Client: I have a 63-residue minibinder aimed at spermatogenesis-associated protein 4 from Cnidaria.

Target sequence: MAHVLPREVLKWLQSLELSYPIHNSKRDFSNGYLIAEIFSWYYPQEIQIHMFQNGKSIESKISNWSLLQKLFNRLAFNIPKEEIDATIHCKSGAAVLLLQRIYMTLTQRSVPAFVESDIDF

Starting binder: PIPILPLLERLTPPTRERVLALMREMRAVRRSPGEDSEREKRRLFREIETIIREDLARQARNQ

How does it sit?

Consultant: The structures and binding effects here are all predictions; none of these binders has been made or tested. The binder's opening loop and first helix lie against target Trp41 to Pro44. Its second helix brings Met23, Arg24 and Arg27 to target Trp41, and its third reaches target Pro44, Gln45 and Gln48.

Client: The first round makes binder mutations Ile2Val, Arg24His and Phe45Tyr. Ile2 grazes target Tyr43, Arg24 pairs with Glu17 and leans on Trp41, and Phe45 covers Pro44 and Gln45. How would you characterise the outcome?

Consultant: Predicted binding is impaired, and no reliable pose emerges. Histidine is shorter than arginine and mostly neutral, so losing the salt bridge may contribute.

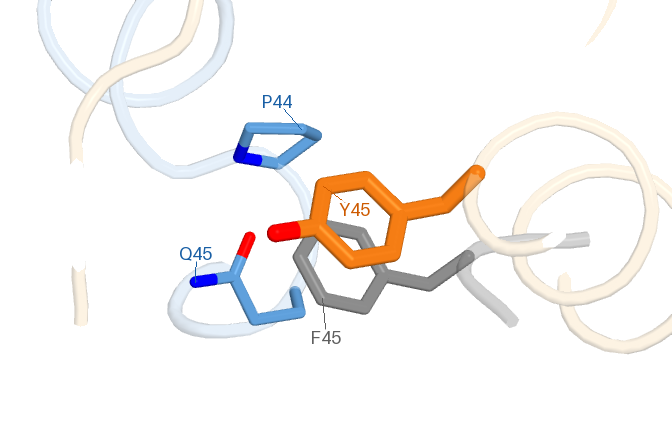
Phe45Tyr beside target Pro44 and Gln45, with the old side chain gray, the new orange and target residues blue. These views use one predicted model apiece and draw its polar contacts as dashes; a bond that most other predictions lack is treated as absent in the text.

Client: Back on the starting design, Leu5 rests on target Trp41 and Tyr42, Arg31 brushes His50, and Phe45 is as before. Good or bad: Leu5Lys, Arg31His and Phe45Gln?

Consultant: Bad, by prediction, with the placement uncertain. Replacing two hydrophobic side chains with polar ones probably weakens the packing.

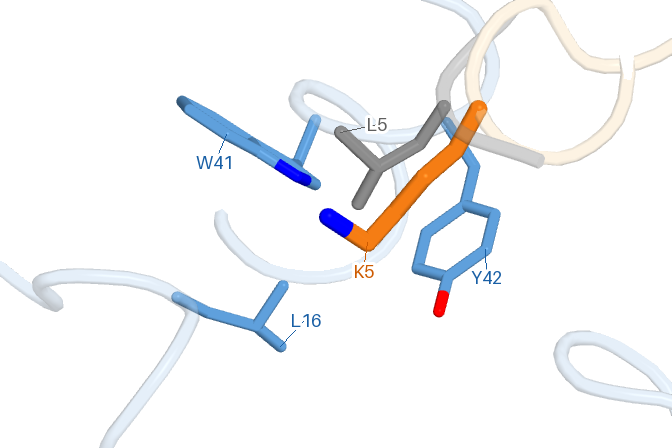
Leu5Lys with target Leu16, Trp41 and Tyr42.

Client: Binder Pro3 nestles against target Tyr42 and Tyr43. Is Pro3Gln, with Phe45Met, likely to be harmful?

Consultant: Yes, it is predicted to be harmful, and the binder finds no definite position. Both mutations trade a ring for a flexible chain, which may fit less snugly.

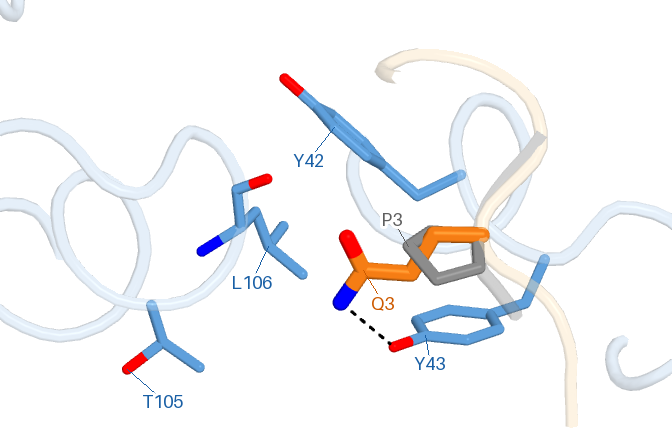
Pro3Gln with target Tyr42, Tyr43, Thr105 and Leu106.

Client: Estimate the effect of Pro3Ile, Arg31Tyr and Phe45Gln, at the sites facing the target's tyrosines, His50 and Pro44 respectively.

Consultant: They likely impair binding, and the modelled arrangement is unreliable. Isoleucine is hydrophobic but cannot restrain the backbone as proline does, though either companion mutation could be responsible.

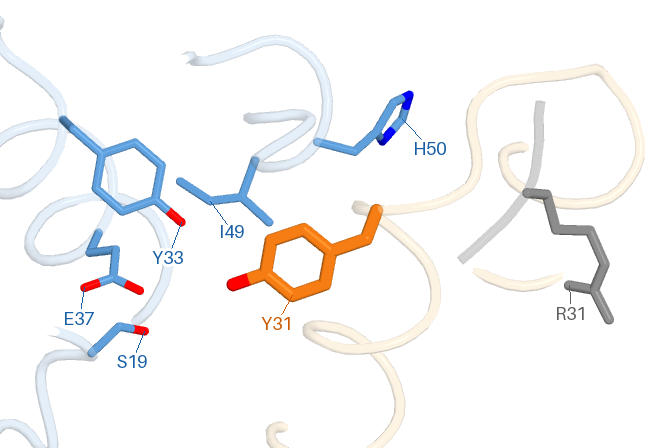
Arg31Tyr, overlaid on the earlier pose, with target Ser19, Tyr33, Glu37, Ile49 and His50.

Client: Pro3 and Leu5 both touch target Tyr42. How do Pro3Phe and Leu5Phe look?

Consultant: Poor; predicted binding deteriorates, without a settled pose. This aromatic patch may need a particular shape more than extra hydrophobic bulk.

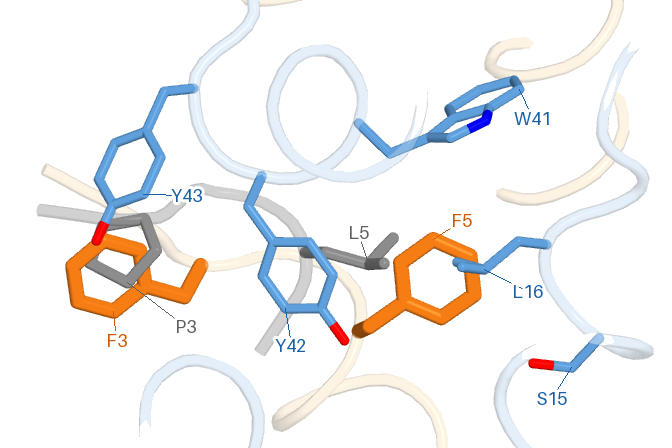
Leu5Phe and Pro3Phe with target Ser15, Leu16, Trp41, Tyr42 and Tyr43.

Client: Binder Arg27 hydrogen-bonds to target Ser19, pairs with Glu37 and lies on Trp41. What is the outcome of Arg27Leu, with Pro3Gln beside the tyrosines?

Consultant: Impaired binding is predicted, with no dependable complex. Leucine might still cover tryptophan, but cannot replace arginine's polar bonds.

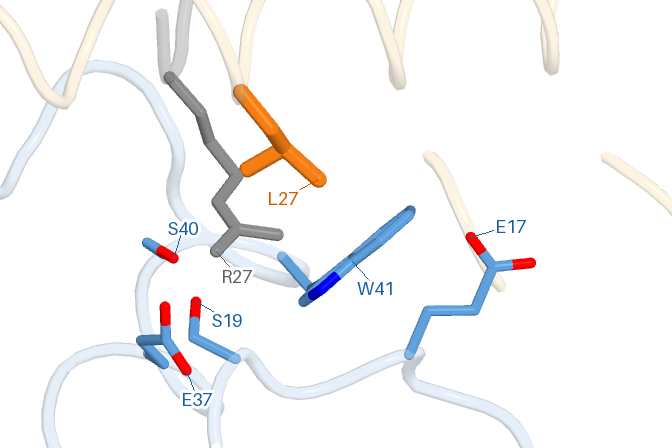
Arg27Leu with target Glu17, Ser19, Glu37, Ser40 and Trp41.

Client: Binder Ile4 touches target Pro44 and shares a backbone hydrogen bond with Tyr42, while Ser37 has no lasting partner. Are Ile4Gln and Ser37Arg good or bad?

Consultant: Bad in the model, which cannot place the binder securely. Glutamine could keep the backbone bond, so poorer packing against Pro44 is one possible cause.

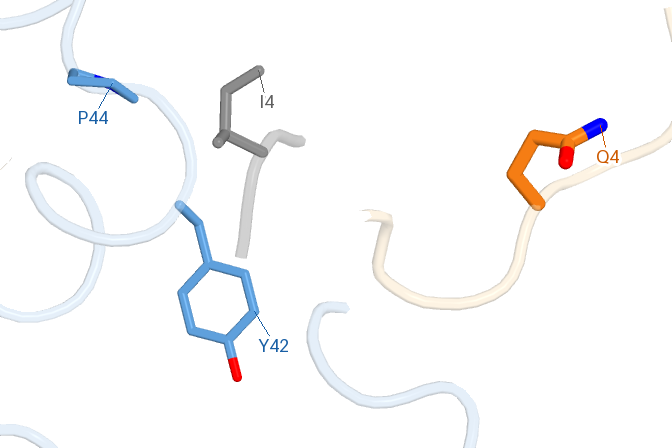
Ile4Gln, overlaid on the earlier pose, with target Tyr42 and Pro44.

Client: Would Arg27Ala and Lys41Arg do harm? Arg27 has those bonds to target Ser19 and Glu37, and Lys41 skims Gln48 and His50.

Consultant: Yes, harm is expected, and the docking is doubtful. Alanine removes both charge and reach at position 27, plausibly the greater disturbance.

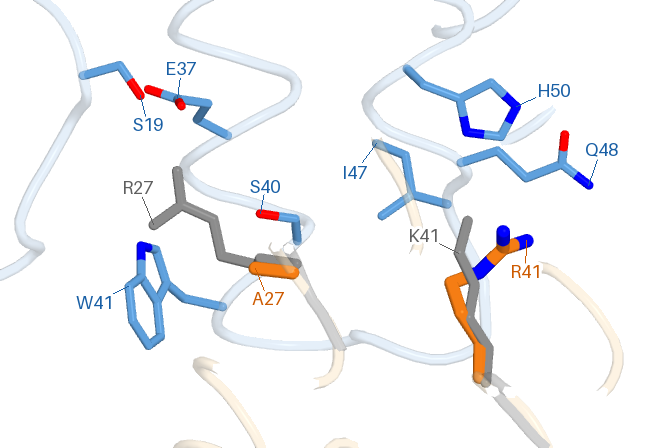
Arg27Ala and Lys41Arg, overlaid on the earlier pose, with target Ser19, Glu37, Ser40, Trp41, Ile47, Gln48 and His50.

Client: Next come Arg30Ser, Glu49Lys and Arg53Lys, none replacing a residue with a persistent target contact. Do they improve, impair or maintain binding?

Consultant: They likely improve it greatly, making this the best design so far. Ser30 lightly meets target Ile49 and His50, Lys49 lies against target Phe121, and Lys53 stays free. Elsewhere, binder Pro33 settles on His50, and Lys41 hydrogen-bonds to the backbone of target Pro44 and Ile47. The small serine may let the helices approach more closely, but no mutation can be credited alone.

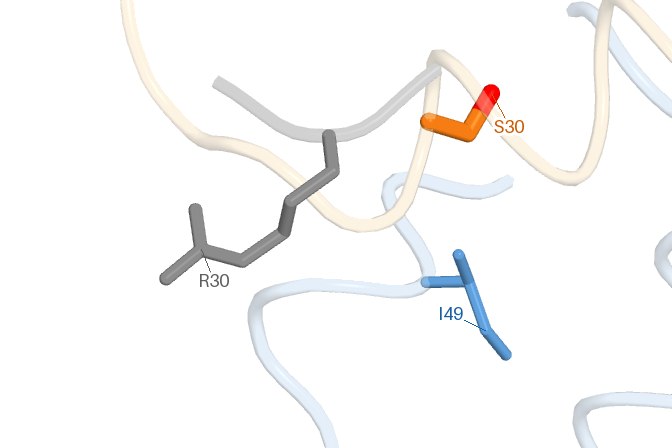
Arg30Ser near target Ile49, with the old binder overlaid on the new pose.

Client: Keeping those, how do Met26Asn and Pro33Gly look? Met26 rests on target Pro44, and Pro33 on His50.

Consultant: Promising: predicted binding improves, and this becomes the best design so far. Both new residues touch their partners only lightly, but Ser30 now hydrogen-bonds to the backbone of target Ile47 and Ile49. Binder Arg27 exchanges its Glu37 salt bridge for a bond to that residue's backbone. Less bulk and a more flexible loop may allow this reseating.

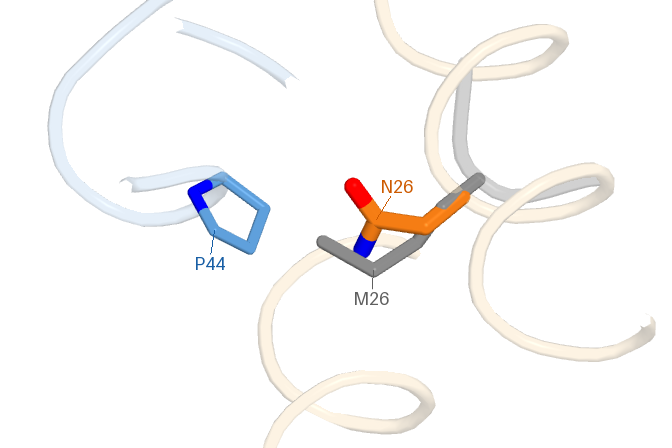
Met26Asn beside target Pro44.

Client: From that design, characterise Asn26Thr, Lys41Leu and Phe45Lys. Asn26 grazes target Pro44, Lys41 holds the Pro44 and Ile47 backbone, and Phe45 covers Pro44 and Gln45.

Consultant: Predicted binding is severely impaired. Thr26 still grazes Pro44, but Leu41 loses contact and Lys45 keeps only Gln45. Binder Arg27 shifts from the Glu37 backbone to that of target Leu16 and regains its salt bridge. Losing lysine's hydrogen bonds and the ring over Pro44 probably outweighs that.

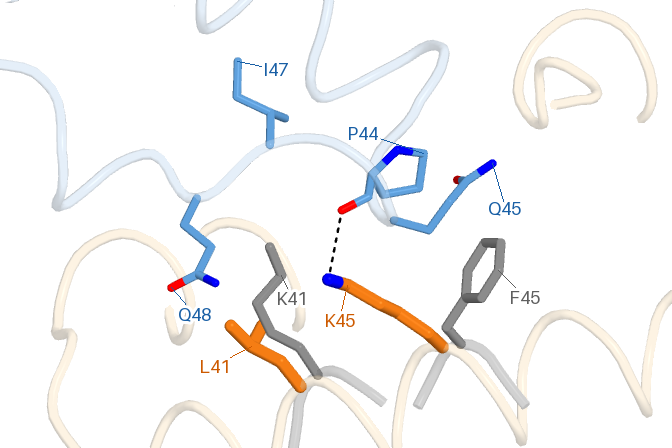
Phe45Lys and Lys41Leu with target Pro44, Gln45, Ile47 and Gln48.

Client: Good or bad: Ile2Trp, Ile4Trp and Asn26Leu? Ile2 brushes target Tyr42 and Tyr43, Ile4 bonds to the Tyr42 backbone, and both Ile4 and Asn26 touch Pro44.

Consultant: Very bad, as computed, with no trustworthy pose. The tryptophans may crowd a segment that must lie close enough for backbone pairing.

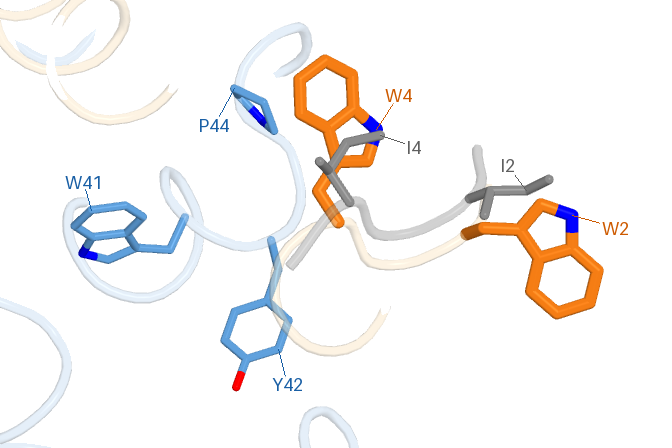
Ile4Trp and Ile2Trp, overlaid on the earlier pose, with target Trp41, Tyr42 and Pro44.

Client: Are Pro6Ser, Arg24Lys and Arg27Lys likely to hurt? Pro6 sits on target Tyr42, Arg24 pairs with Glu17, and Arg27 engages Glu37, Ser40 and Trp41.

Consultant: Yes, predicted binding is far worse and the placement unresolved. Lysine preserves charge but lacks arginine's flat, multiply hydrogen-bonding tip. Losing the proline may matter too.

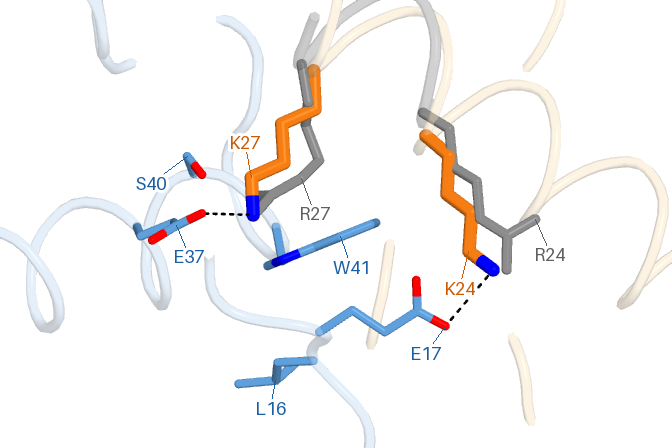
Arg27Lys and Arg24Lys with target Leu16, Glu17, Glu37, Ser40 and Trp41.

Client: What is your estimate for Pro3Phe, Pro6Ile and Glu38Asp? Both prolines meet target Tyr42, Pro3 also meets Tyr43, and Glu38 lies against Gln48.

Consultant: They likely impair binding heavily, leaving no clear pose. The prolines may shape this segment to fit the tyrosines, and aspartate may fall short of Gln48.

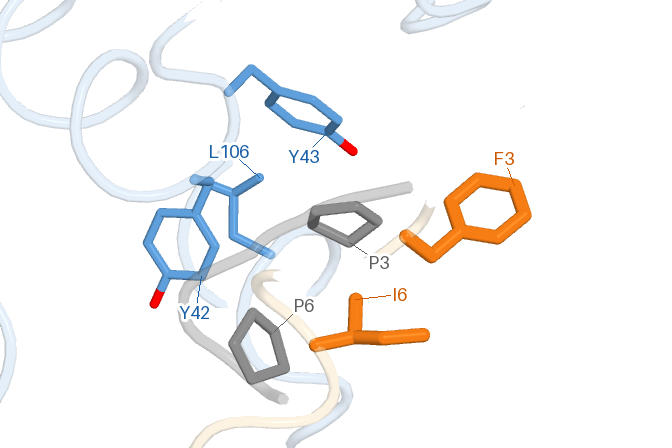
Pro3Phe and Pro6Ile, overlaid on the earlier pose, with target Tyr42, Tyr43 and Leu106.

Client: How do Met23Glu, Arg27His and Arg42Ser look? Met23 and Arg27 both lie on target Trp41, while Arg42 skims Gln45.

Consultant: Very poor; modelled binding drops sharply and the orientation is uncertain. Glutamate puts charge against a hydrophobic surface, and histidine probably cannot reach Arg27's hydrogen-bond partners.

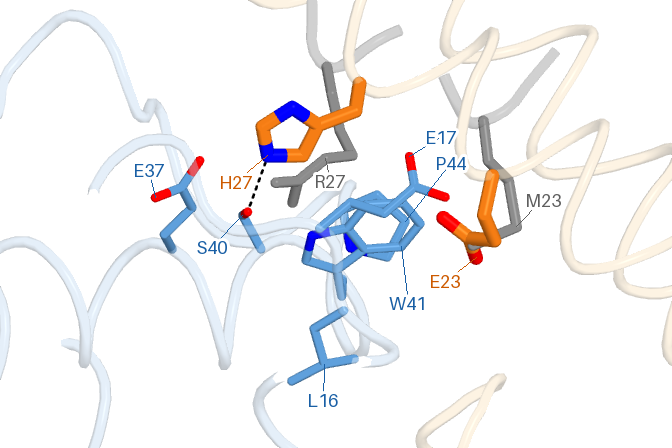
Arg27His and Met23Glu with target Leu16, Glu17, Glu37, Ser40, Trp41 and Pro44.

Client: Characterise Pro1Asp, Glu9His and Arg42Lys. Pro1 tucks against target Tyr43 and Leu75; Glu9 and Arg42 just brush Arg109 and Gln45, respectively.

Consultant: Binding is predicted to be greatly impaired. His9 loses contact, Lys42 still brushes Gln45, and Asp1 lands near target Glu46. Repulsion between those acids, replacing hydrophobic packing, is the likeliest explanation.

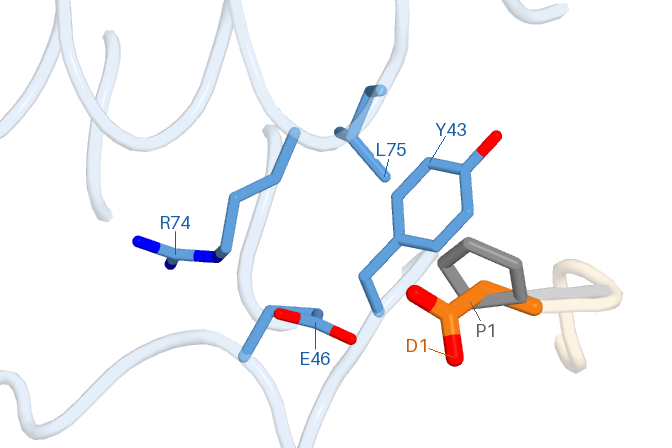
Pro1Asp with target Tyr43, Glu46, Arg74 and Leu75.

Client: Binder Ser32 and Gly33 each graze target His50. Are Ser32Asn and Gly33His good or bad?

Consultant: Bad, according to the prediction. Asn32 still only grazes His50, while His33 presses against it. Binder Ser30 loses its bonds to the target Ile47 and Ile49 backbone, and Arg27 reverts to the Glu37 salt bridge. The added bulk may undo the closer seating.

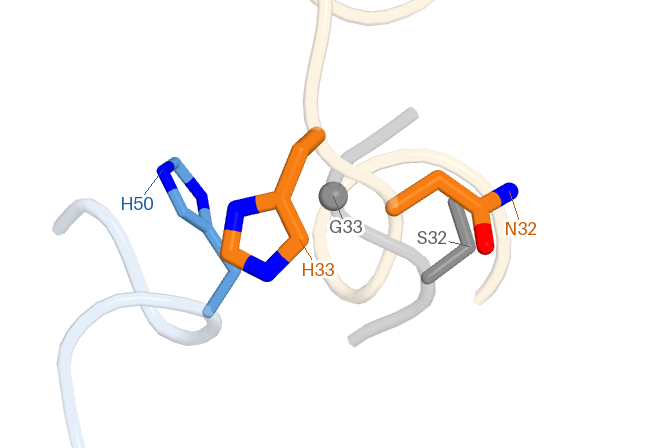
Gly33His and Ser32Asn beside target His50.

Client: Would Met23Phe, Asn26His and Arg31Asn be harmful? Met23 touches target Trp41 and Asn26 skims Pro44. Arg31 by now bonds to Ser19, pairs with Glu37 and lies along Ile49.

Consultant: Yes, likely very harmful, with no convincing complex predicted. Asparagine lacks arginine's charge and reach, and the two new rings may crowd the interface.

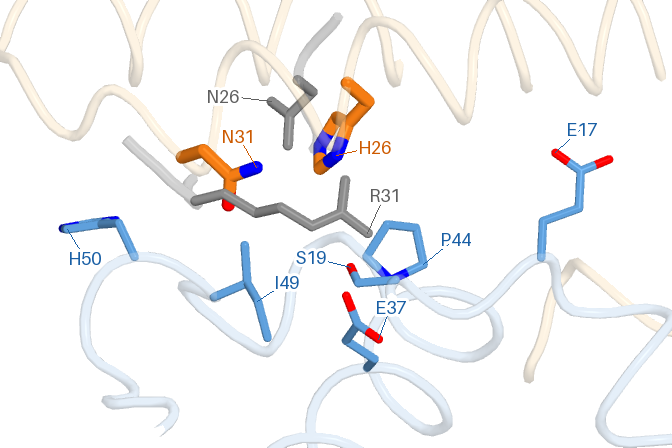
Arg31Asn and Asn26His with target Glu17, Ser19, Glu37, Pro44, Ile49 and His50.

Client: Which design comes out best overall?

Consultant: The one from round ten, carrying Met26Asn, Arg30Ser, Pro33Gly, Glu49Lys and Arg53Lys. It is predicted to bind far better than the start, with a well-defined interface.

Final sequence: PIPILPLLERLTPPTRERVLALMRENRAVSRSGGEDSEREKRRLFREIKTIIKEDLARQARNQ

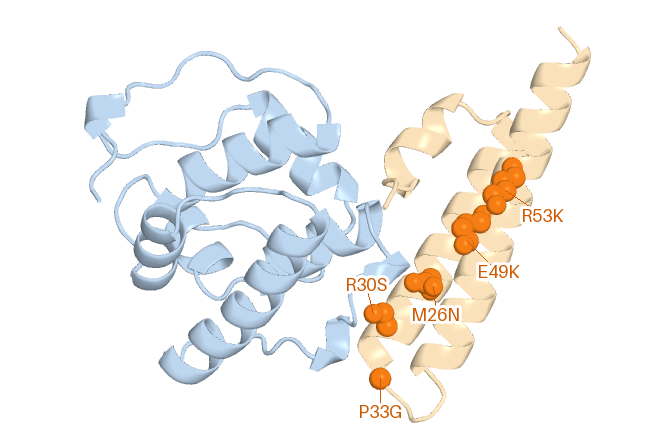
The final complex, with the target pale blue, the binder pale orange and side chains changed from the start as orange spheres.

Client: What does this target want from a binder?

Consultant: Mutations always came in groups, so individual preferences are inferences. The predictions favor compact hydrophobic cover over target Trp41 to Pro44, from binder Pro1, Pro3, Ile4, Leu5, Pro6, Leu20, Met23 and Phe45. They favor arginines at binder positions 24, 27 and 31, facing target Glu17, Ser19, Glu37 and Ser40. They also favor hydrogen bonds from binder Ser30 and Lys41 to the target backbone between Pro44 and Ile49, with modest Asn26 and tiny Gly33 apparently leaving room. They disfavor large rings in the binder's opening segment, an acid near target Glu46, shortened arginines at those three positions, and extra bulk beside target His50.